# Tuning a nanobody against a plasmid stabilization protein

The target is a plasmid stabilization protein from Bacteroidota, possibly just one domain of it: MNFETSRQFDKMIFKIKDQSVKIRLKKIILRIAEAKNLNEIPNLTPIVGHPNYYRIKFGDYRVGISLEEDTIWFLYFGKRDESTYKKFP

The starting nanobody (VHH) is: QVQLQESGGGLVQAGGSLRLSCTYSGQIKKFYNMGWFRQAPGKERETVATILWSGDSTQYADAVKGRFTISRDNAKDTVYLEMNSLKPEDTAVYYCASRFILSVSPEYDNWGQGTQVTVSS

In silico complex, binder last:
């Protein structure tokens, strides 16, 4: 399983100041890397109307990903109410 | 964690060139900043060059700027250090190191075994 990040995701995670958020997000990334399928990932839900796109929730934050063949793209990170300008999806 | 293995060290004359390679493996290897560090006998380990996980940003120690180039090729899971215009002062054990992009510590905490570079006058 390959993992990629978009430039948007990179910018979003660069801005993280809260250390507890960093720790939790690291755990989510590791969990995704260890999973045999996406059903093993807690709080992961598909996005209606967007095949192969998923959202992972933790606290007030959301991680957006897509699965393309054998590659998981990390596309979005932010609070649930801050997504209007990020275009996910 | 990623596993790191350096190669390409050796003996070279002053003014010569050498290319170090560091292979990295692991499930989330894309998410690591990488760096080259060096330690000469009796001295503290020092940063030589670092490169972000995206490959878009590099930093160099003043002593090597203009002579050394760090690069990474994620398709080959490899970080390189191209060393040109080598000086006897560059003689050291060179280490590849990684840091996860969301680590709470700014320190590189995962290290290879090192490769010896010796620059003769």
């Amino acid at each position: 399983m390959n993992f990629e990040t978009s430039r948007q995701f990179d910018k979003m995670i660069f801005k993280i100041k809260d250390q507890s958020v960093k720790i939790r997000l690291k755990k989510i990334i590791l969990r995704i890397a260890e999973a045999k399928n996406l059903n093993e990932i807690p709080n992961l839900t598909p996005i209606v109307g967007h095949p192969n796109y998923y959202r992972i929730k933790f606290g007030d934050y959301r991680v957006g990903i897509s699965l393309e063949e054998d590659t998981i793209w990390f596309l979005y990170f932010g609070k649930r109410d801050e997504s209007t300008y990020k275009k996910f999806p | 964690q990623v596993q790191l293995q350096e190669s390409g060290g050796g003996l070279v004359q002053a003014g010569g060139s050498l290319r170090l390679s560091c292979t990295y493996s692991g499930q989330i290897k894309k998410f690591y900043n990488m760096g080259w560090f060096r330690q000469a006998p009796g001295k503290e380990r020092e940063t030589v060059a670092t490169i972000l996980w995206s490959g878009d940003s590099t930093q160099y120690a003043d002593a090597v700027k203009g002579r050394f180039t760090i690069s990474r090729d994620n398709a080959k899971d490899t970080v390189y250090l191209e060393m040109n215009s080598l000086k006897p002062e560059d003689t050291a054990v060179y280490y590849c190191a990684s840091r996860f992009i969301l680590s709470v510590s700014p320190e590189y905490d995962n290290w290879g075994q090192g490769t010896q570079v010796t620059v003769s006058s």

Numbering is sequential along each chain, not by an antibody scheme. All structures and binding outcomes here are model predictions, with no assay behind them.

The site combines a helical face of the target with neighboring strands. The binder's CDR1 puts Q27 and I28 by target A33, and F31 against target F3, T5, I29 and F74. In CDR2, W53 meets target D10 and I13, while D56 pairs with target R7. CDR3 lays F100, I101, L102 and V104 along the helical surface, from target I13 to K26.

Each variant is built on the best design so far, called the reference, and compared with it.

## 1. W53K/I101F

W53K/I101F scores above the starting design and becomes the reference. The binder's W53 hydrogen-bonds to target D10 and leans on I13, whereas lysine forms a salt bridge with D10 and a hydrogen bond to target T5. In CDR3, isoleucine reaches only target I13, but the larger phenylalanine also covers F9 and I29. Charge pairing and fuller hydrophobic packing are both plausible gains, though their shares cannot be separated.

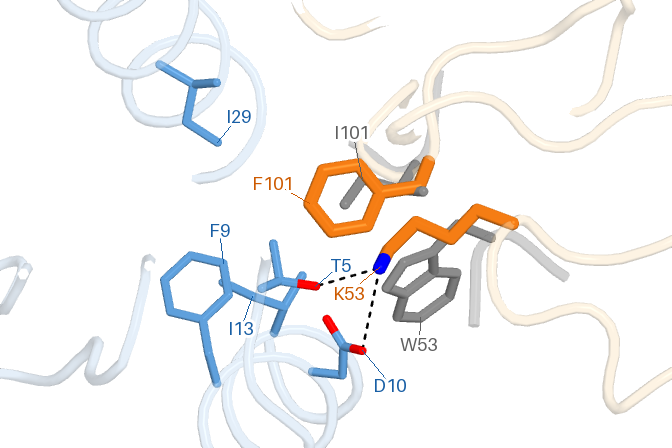
W53K and I101F by target T5, F9, D10, I13 and I29, with old side chains gray, new ones orange and target residues blue. Throughout, dashed lines are the polar contacts of just the one model drawn; the text follows the consensus of the predictions, so the two can differ.

## 2. F31Y/K53H/F100Y/V104N

F31Y/K53H/F100Y/V104N is far less likely to bind, by the model, which cannot place it reliably. The tyrosines add hydroxyls to rings that both pack against target I29. Histidine is shorter than the lysine serving target D10 and usually uncharged, and asparagine replaces a valine lying on target Q19, K22 and I23. Any of these could hurt.

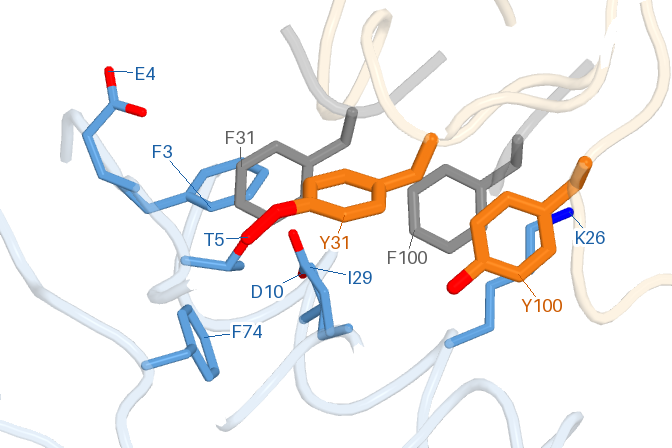
F31Y and F100Y with target F3, E4, T5, D10, K26, I29 and F74.

## 3. Q27I/I28Y

Q27I/I28Y scores far below the reference. In CDR1, I27 only grazes target A33, and Y28 trades target F3 for A33 and E34, hydrogen-bonding to the latter. Meanwhile the binder's F31, F100 and F101 each lose a contact, suggesting that the bulky tyrosine gains its bond at the expense of the wider fit.

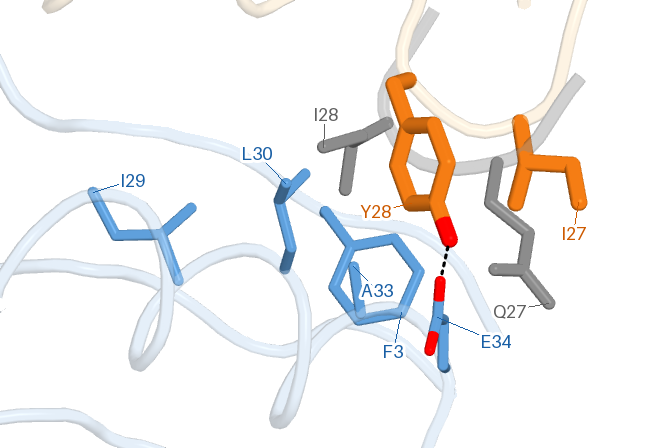
I28Y and Q27I with target F3, I29, L30, A33 and E34.

## 4. F31L/F100H

With F31L/F100H, the expected binding is much weaker, and no dependable pose emerges. Leucine offers less surface than the ring spanning target F3, E4, T5, I29 and F74. Histidine is smaller and more polar than the ring on target K26 and I29. Both probably thin out the hydrophobic cover over target I29.

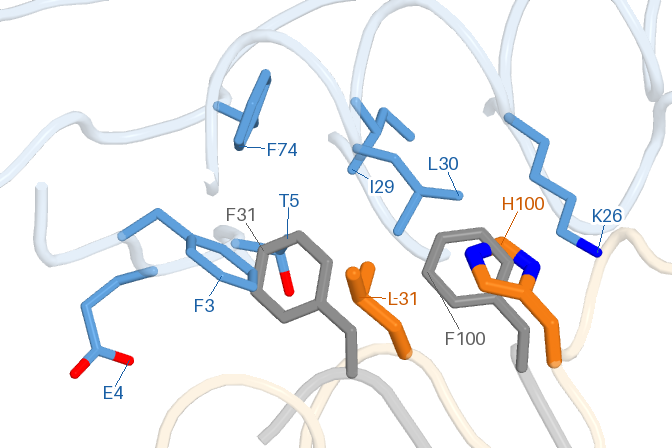
F31L and F100H with target F3, E4, T5, K26, I29, L30 and F74.

## 5. I28Y/K30G/K53W/F101I

I28Y/K30G/K53W/F101I also falls far below the reference, with its placement unresolved. It undoes both edits from variant 1, enlarges the residue against target F3 and L30, and removes the binder's K30 salt bridge to target E4. Losing charge pairs to both of the target's acids, E4 and D10, may be part of the cost.

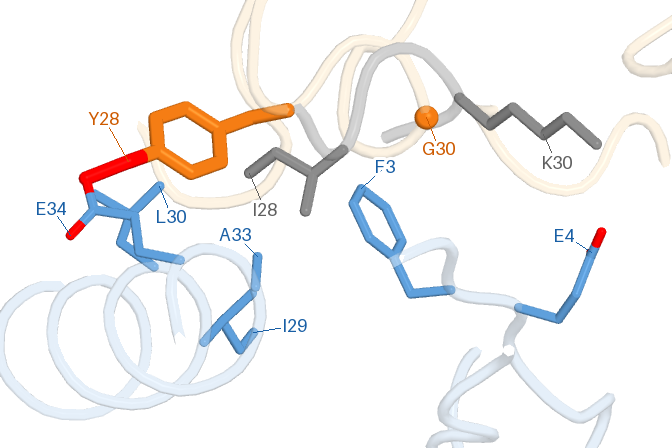
I28Y and K30G with target F3, E4, I29, L30, A33 and E34.

## 6. F100Q/S103N

The model rates F100Q/S103N much less likely to bind and settles on no pose. The binder's S103 only brushes target K22 and K26, whereas F100 rests on K26 and I29. The lost ring is the likelier culprit, since a polar glutamine is a poor substitute against isoleucine and the carbon stem of a lysine.

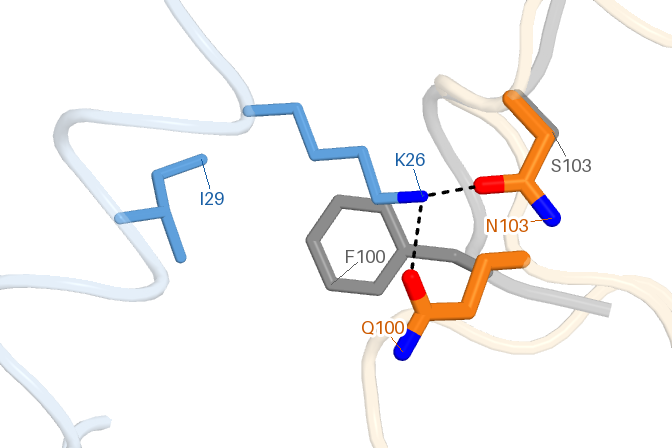
F100Q and S103N with target K26 and I29.

## 7. I28V/F31P/D56G/F101I

I28V/F31P/D56G/F101I is predicted to be a far weaker binder, and its position on the target is uncertain. The binder's D56 has no stable contact in this reference, but the other edits all shrink hydrophobic side chains at the interface. Two remove rings from target I29, and proline may also distort CDR1.

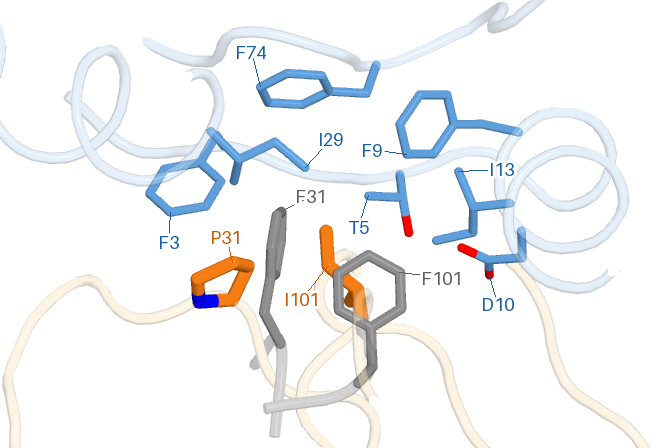
F31P and F101I with target F3, T5, F9, D10, I13, I29 and F74.

## 8. R99K/L102S

R99K/L102S scores above the reference and replaces it. Neither residue at CDR3 position 99 holds a steady contact. At 102, leucine's packing on target I13 and L25 gives way to a serine that hydrogen-bonds to the backbone of target K22.

The binder's Q27 gains a bond to the target M1 backbone, its L52 reaches target F14 and its K53 reaches target I13, while I28, F31 and F101 each shed a contact. Perhaps the small serine lets the nanobody settle differently, though an indirect effect of R99K is possible.

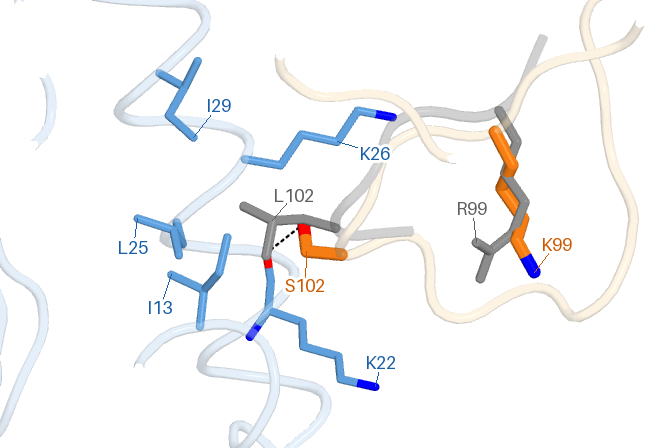
L102S and R99K with target I13, K22, L25, K26 and I29.

## 9. I28V/K53W

I28V/K53W lands far below the new reference. Tryptophan packs against target I13 and F14 and hydrogen-bonds to D10, but gives up the salt bridge and the bond to target T5. Valine leaves target F3 for I29 and L30, and CDR1 loses its links to target M1 and E4. The added packing apparently cannot repay those polar contacts.

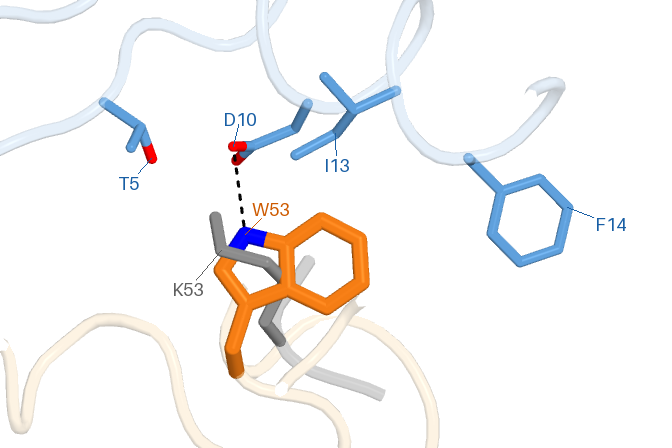
K53W with target T5, D10, I13 and F14.

## 10. D56M/S102T

D56M/S102T is expected to bind more weakly than the reference. Threonine keeps serine's backbone bond to target K22. The visible change is in CDR2, where D56, again paired with target R7 in this reference, becomes a methionine lying on target K11 and F14. The lost salt bridge is the simpler explanation, although threonine's branching could matter.

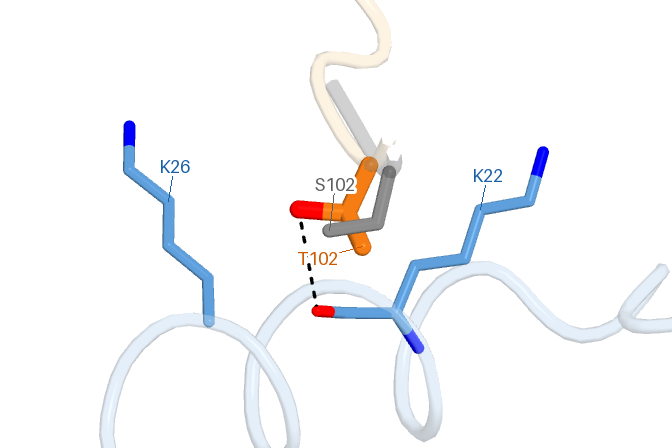
S102T with target K22 and K26.

## 11. K30E/F31W/F101W/S102R

K30E/F31W/F101W/S102R scores far lower, without a trustworthy pose. Glutamate puts a negative charge by target E4, and arginine a positive one by target K22, so repulsion is plausible at both. The tryptophans may also overfill the spaces beside target I29 that the phenylalanines occupy.

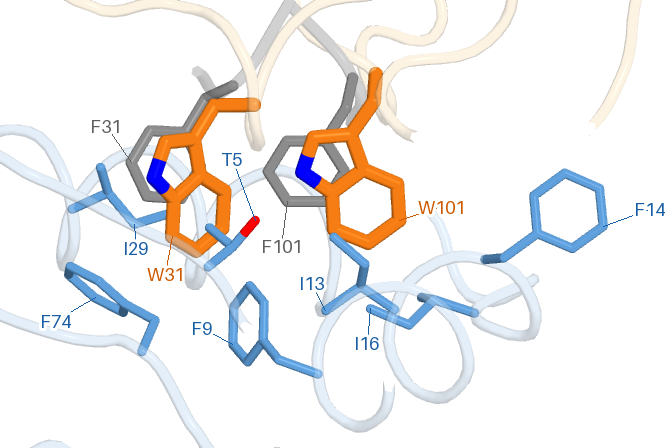
F31W and F101W, with the variant laid onto the earlier design's pose, by target T5, F9, I13, F14, I16, I29 and F74.

## 12. I28V/K53W/F101I/S102L

By the model, I28V/K53W/F101I/S102L is less likely to bind. V28 moves from target F3 to A33, and W53 again lacks the salt bridge to target D10. I101 keeps target I13 but loses L25 and I29, while L102 trades the backbone bond for packing on target K22, L25 and K26. The drop is milder than with I28V/K53W alone, so these effects do not seem simply to add up.

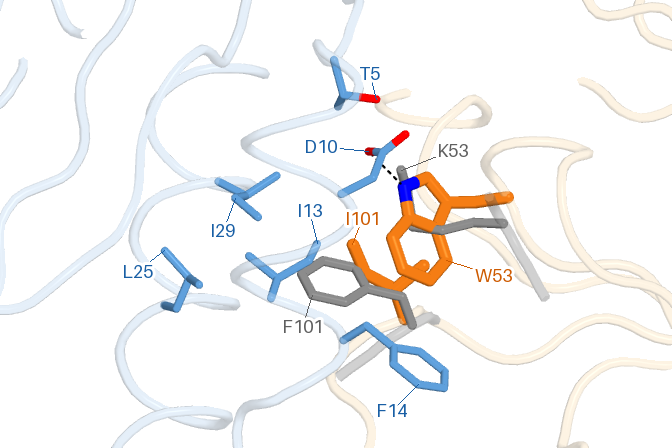
K53W and F101I with target T5, D10, I13, F14, L25 and I29.

## 13. K29S/K30G/F101I/S102L

K29S/K30G/F101I/S102L comes in below the reference. The binder's K29 has no lasting contact to lose, but glycine at 30 removes the salt bridge to target E4. L102 spreads over target I13, K22, L25 and K26, yet I101 again misses target I29. Leucine's extra packing seems insufficient to cover the losses.

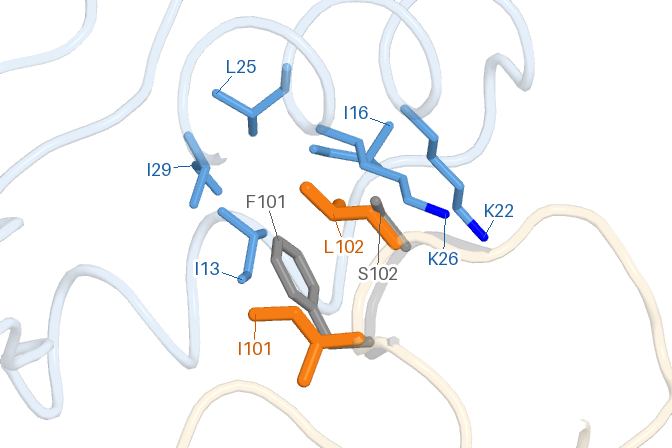
S102L and F101I with target I13, I16, K22, L25, K26 and I29.

## 14. K30Q/D56E/F100I/S102G

Predicted binding drops sharply for K30Q/D56E/F100I/S102G, and the model cannot fix its position. Glutamine removes the charge facing target E4, glutamate lengthens the partner of target R7, and glycine has no hydroxyl for the target K22 backbone. Isoleucine at 100 stays hydrophobic, but may lack the flat surface that suits target K26 and I29.

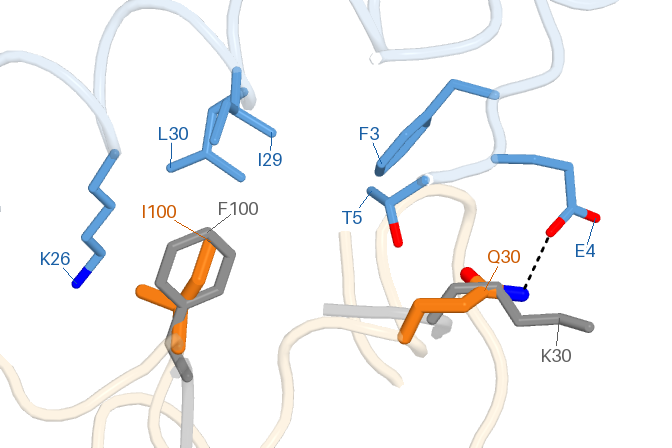
F100I and K30Q with target F3, E4, T5, K26, I29 and L30.

## 15. K30N/S54L/S102L/S103N

K30N/S54L/S102L/S103N is expected to be a stronger binder and takes over as the reference. N30 holds target E4 with a hydrogen bond, so a positive charge is not essential there. Where S54 only skims target D10, leucine packs on D10 and F14, the latter previously touched by the binder's L52.

L102 gives up serine's backbone bond to lie on target L25 and K26, and N103 adds a hydrogen bond to K26. No single edit can take the credit, but the presence of S103N here strengthens the suspicion against F100Q in variant 6.

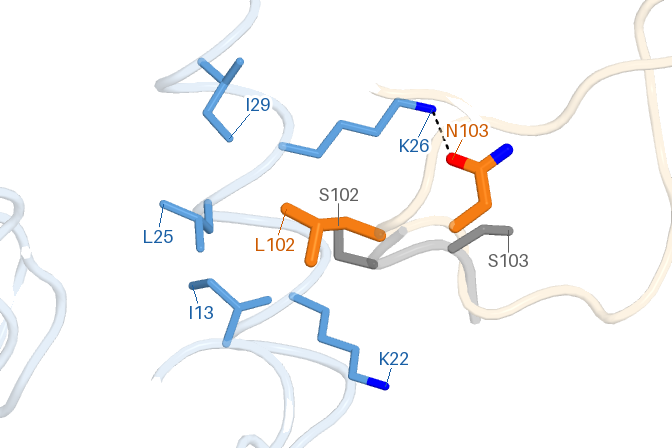
S102L and S103N with target I13, K22, L25, K26 and I29.

## 16. K53W/L54S/K99G/F101I

K53W/L54S/K99G/F101I scores below this reference. W53 loses the bond to target T5 and the D10 salt bridge, S54 lets go of target F14, and I101 only grazes target I13. Position 99 still makes no steady contact, and CDR1 slips off target E4. A few new contacts elsewhere apparently fail to compensate.

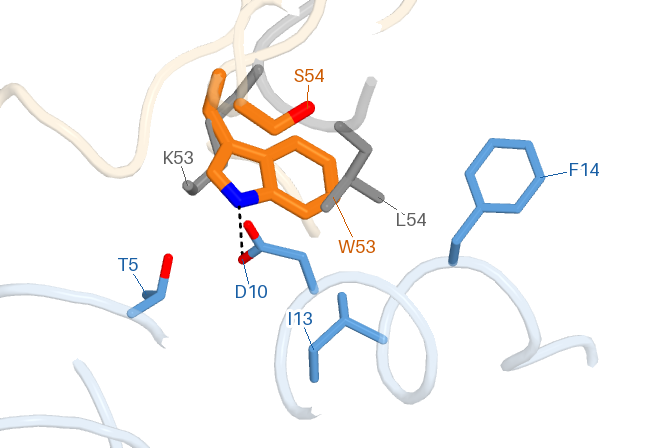
K53W and L54S with target T5, D10, I13 and F14.

## 17. Q27R/F31L/F100L/N103S

Q27R/F31L/F100L/N103S is predicted to bind far more weakly. R27 preserves glutamine's contacts with target F3 and the A33 backbone. However, L31 only skims target F3, T5 and I29, L100 shifts from target I29 to L30, and S103 drops the bond to target K26. Leucine seems too small to stand in for these rings.

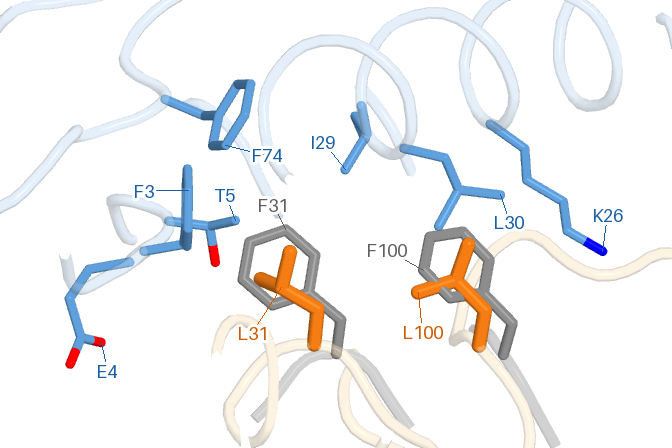
F31L and F100L with target F3, E4, T5, K26, I29, L30 and F74.

## 18. N30D/F31L

N30D/F31L scores far below the reference. Aspartate turns a hydrogen bond with target E4 into a close approach of like charges. L31 again fits loosely and misses target F74, and the binder's N103 loses its bond to target K26. Repulsion and poor packing probably both contribute.

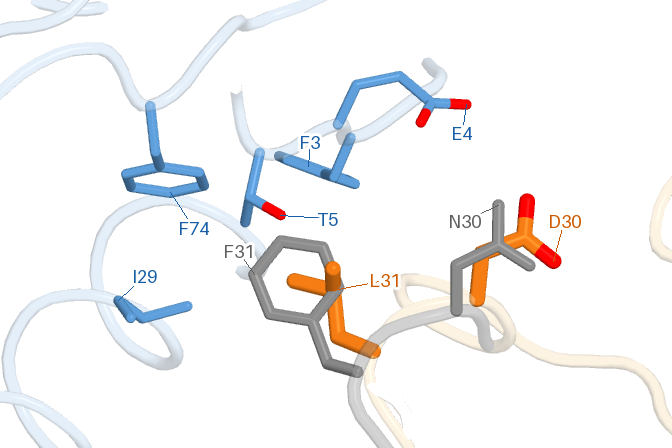
F31L and N30D with target F3, E4, T5, I29 and F74.

## What this target wants

The best design is variant 15, which scores far above the start and has a confidently predicted interface. It carries K30N/W53K/S54L/R99K/I101F/S103N, with leucine restored at 102.

Its sequence is: QVQLQESGGGLVQAGGSLRLSCTYSGQIKNFYNMGWFRQAPGKERETVATILKLGDSTQYADAVKGRFTISRDNAKDTVYLEMNSLKPEDTAVYYCASKFFLNVSPEYDNWGQGTQVTVSS

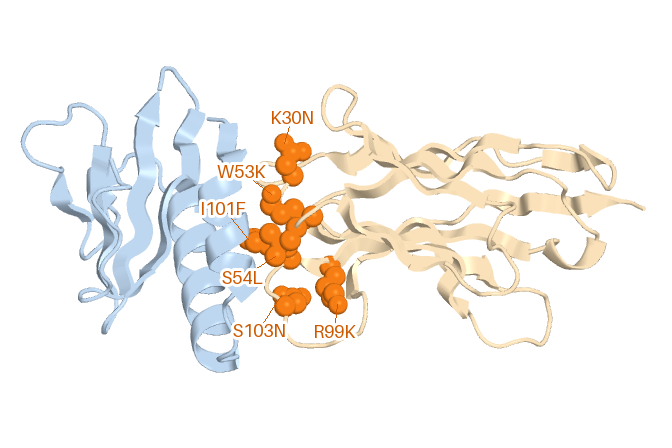
The whole final complex, with the target pale blue, the binder pale orange and side chains that differ from the start as orange spheres.

The predictions favor three binder phenylalanines around target I29: F31 reaching toward target F3 and F74, F100 on target K26, and F101 on target I13. Every variant replacing one of them scores lower, though always alongside other edits. The same holds for the binder's I28, beside target F3.

Around that core, they favor hydrogen-bond donors for the target's acids: lysine at binder position 53 for D10 and T5, and asparagine or lysine at 30 for E4. Leucine at 54 suits target F14, and asparagine at 103 suits target K26. Position 102 is more forgiving, as both serine and leucine appear in improved designs.

They argue against a negative charge beside target E4, tryptophan in place of the binder's K53, and smaller, bulkier or more polar substitutes for the three rings.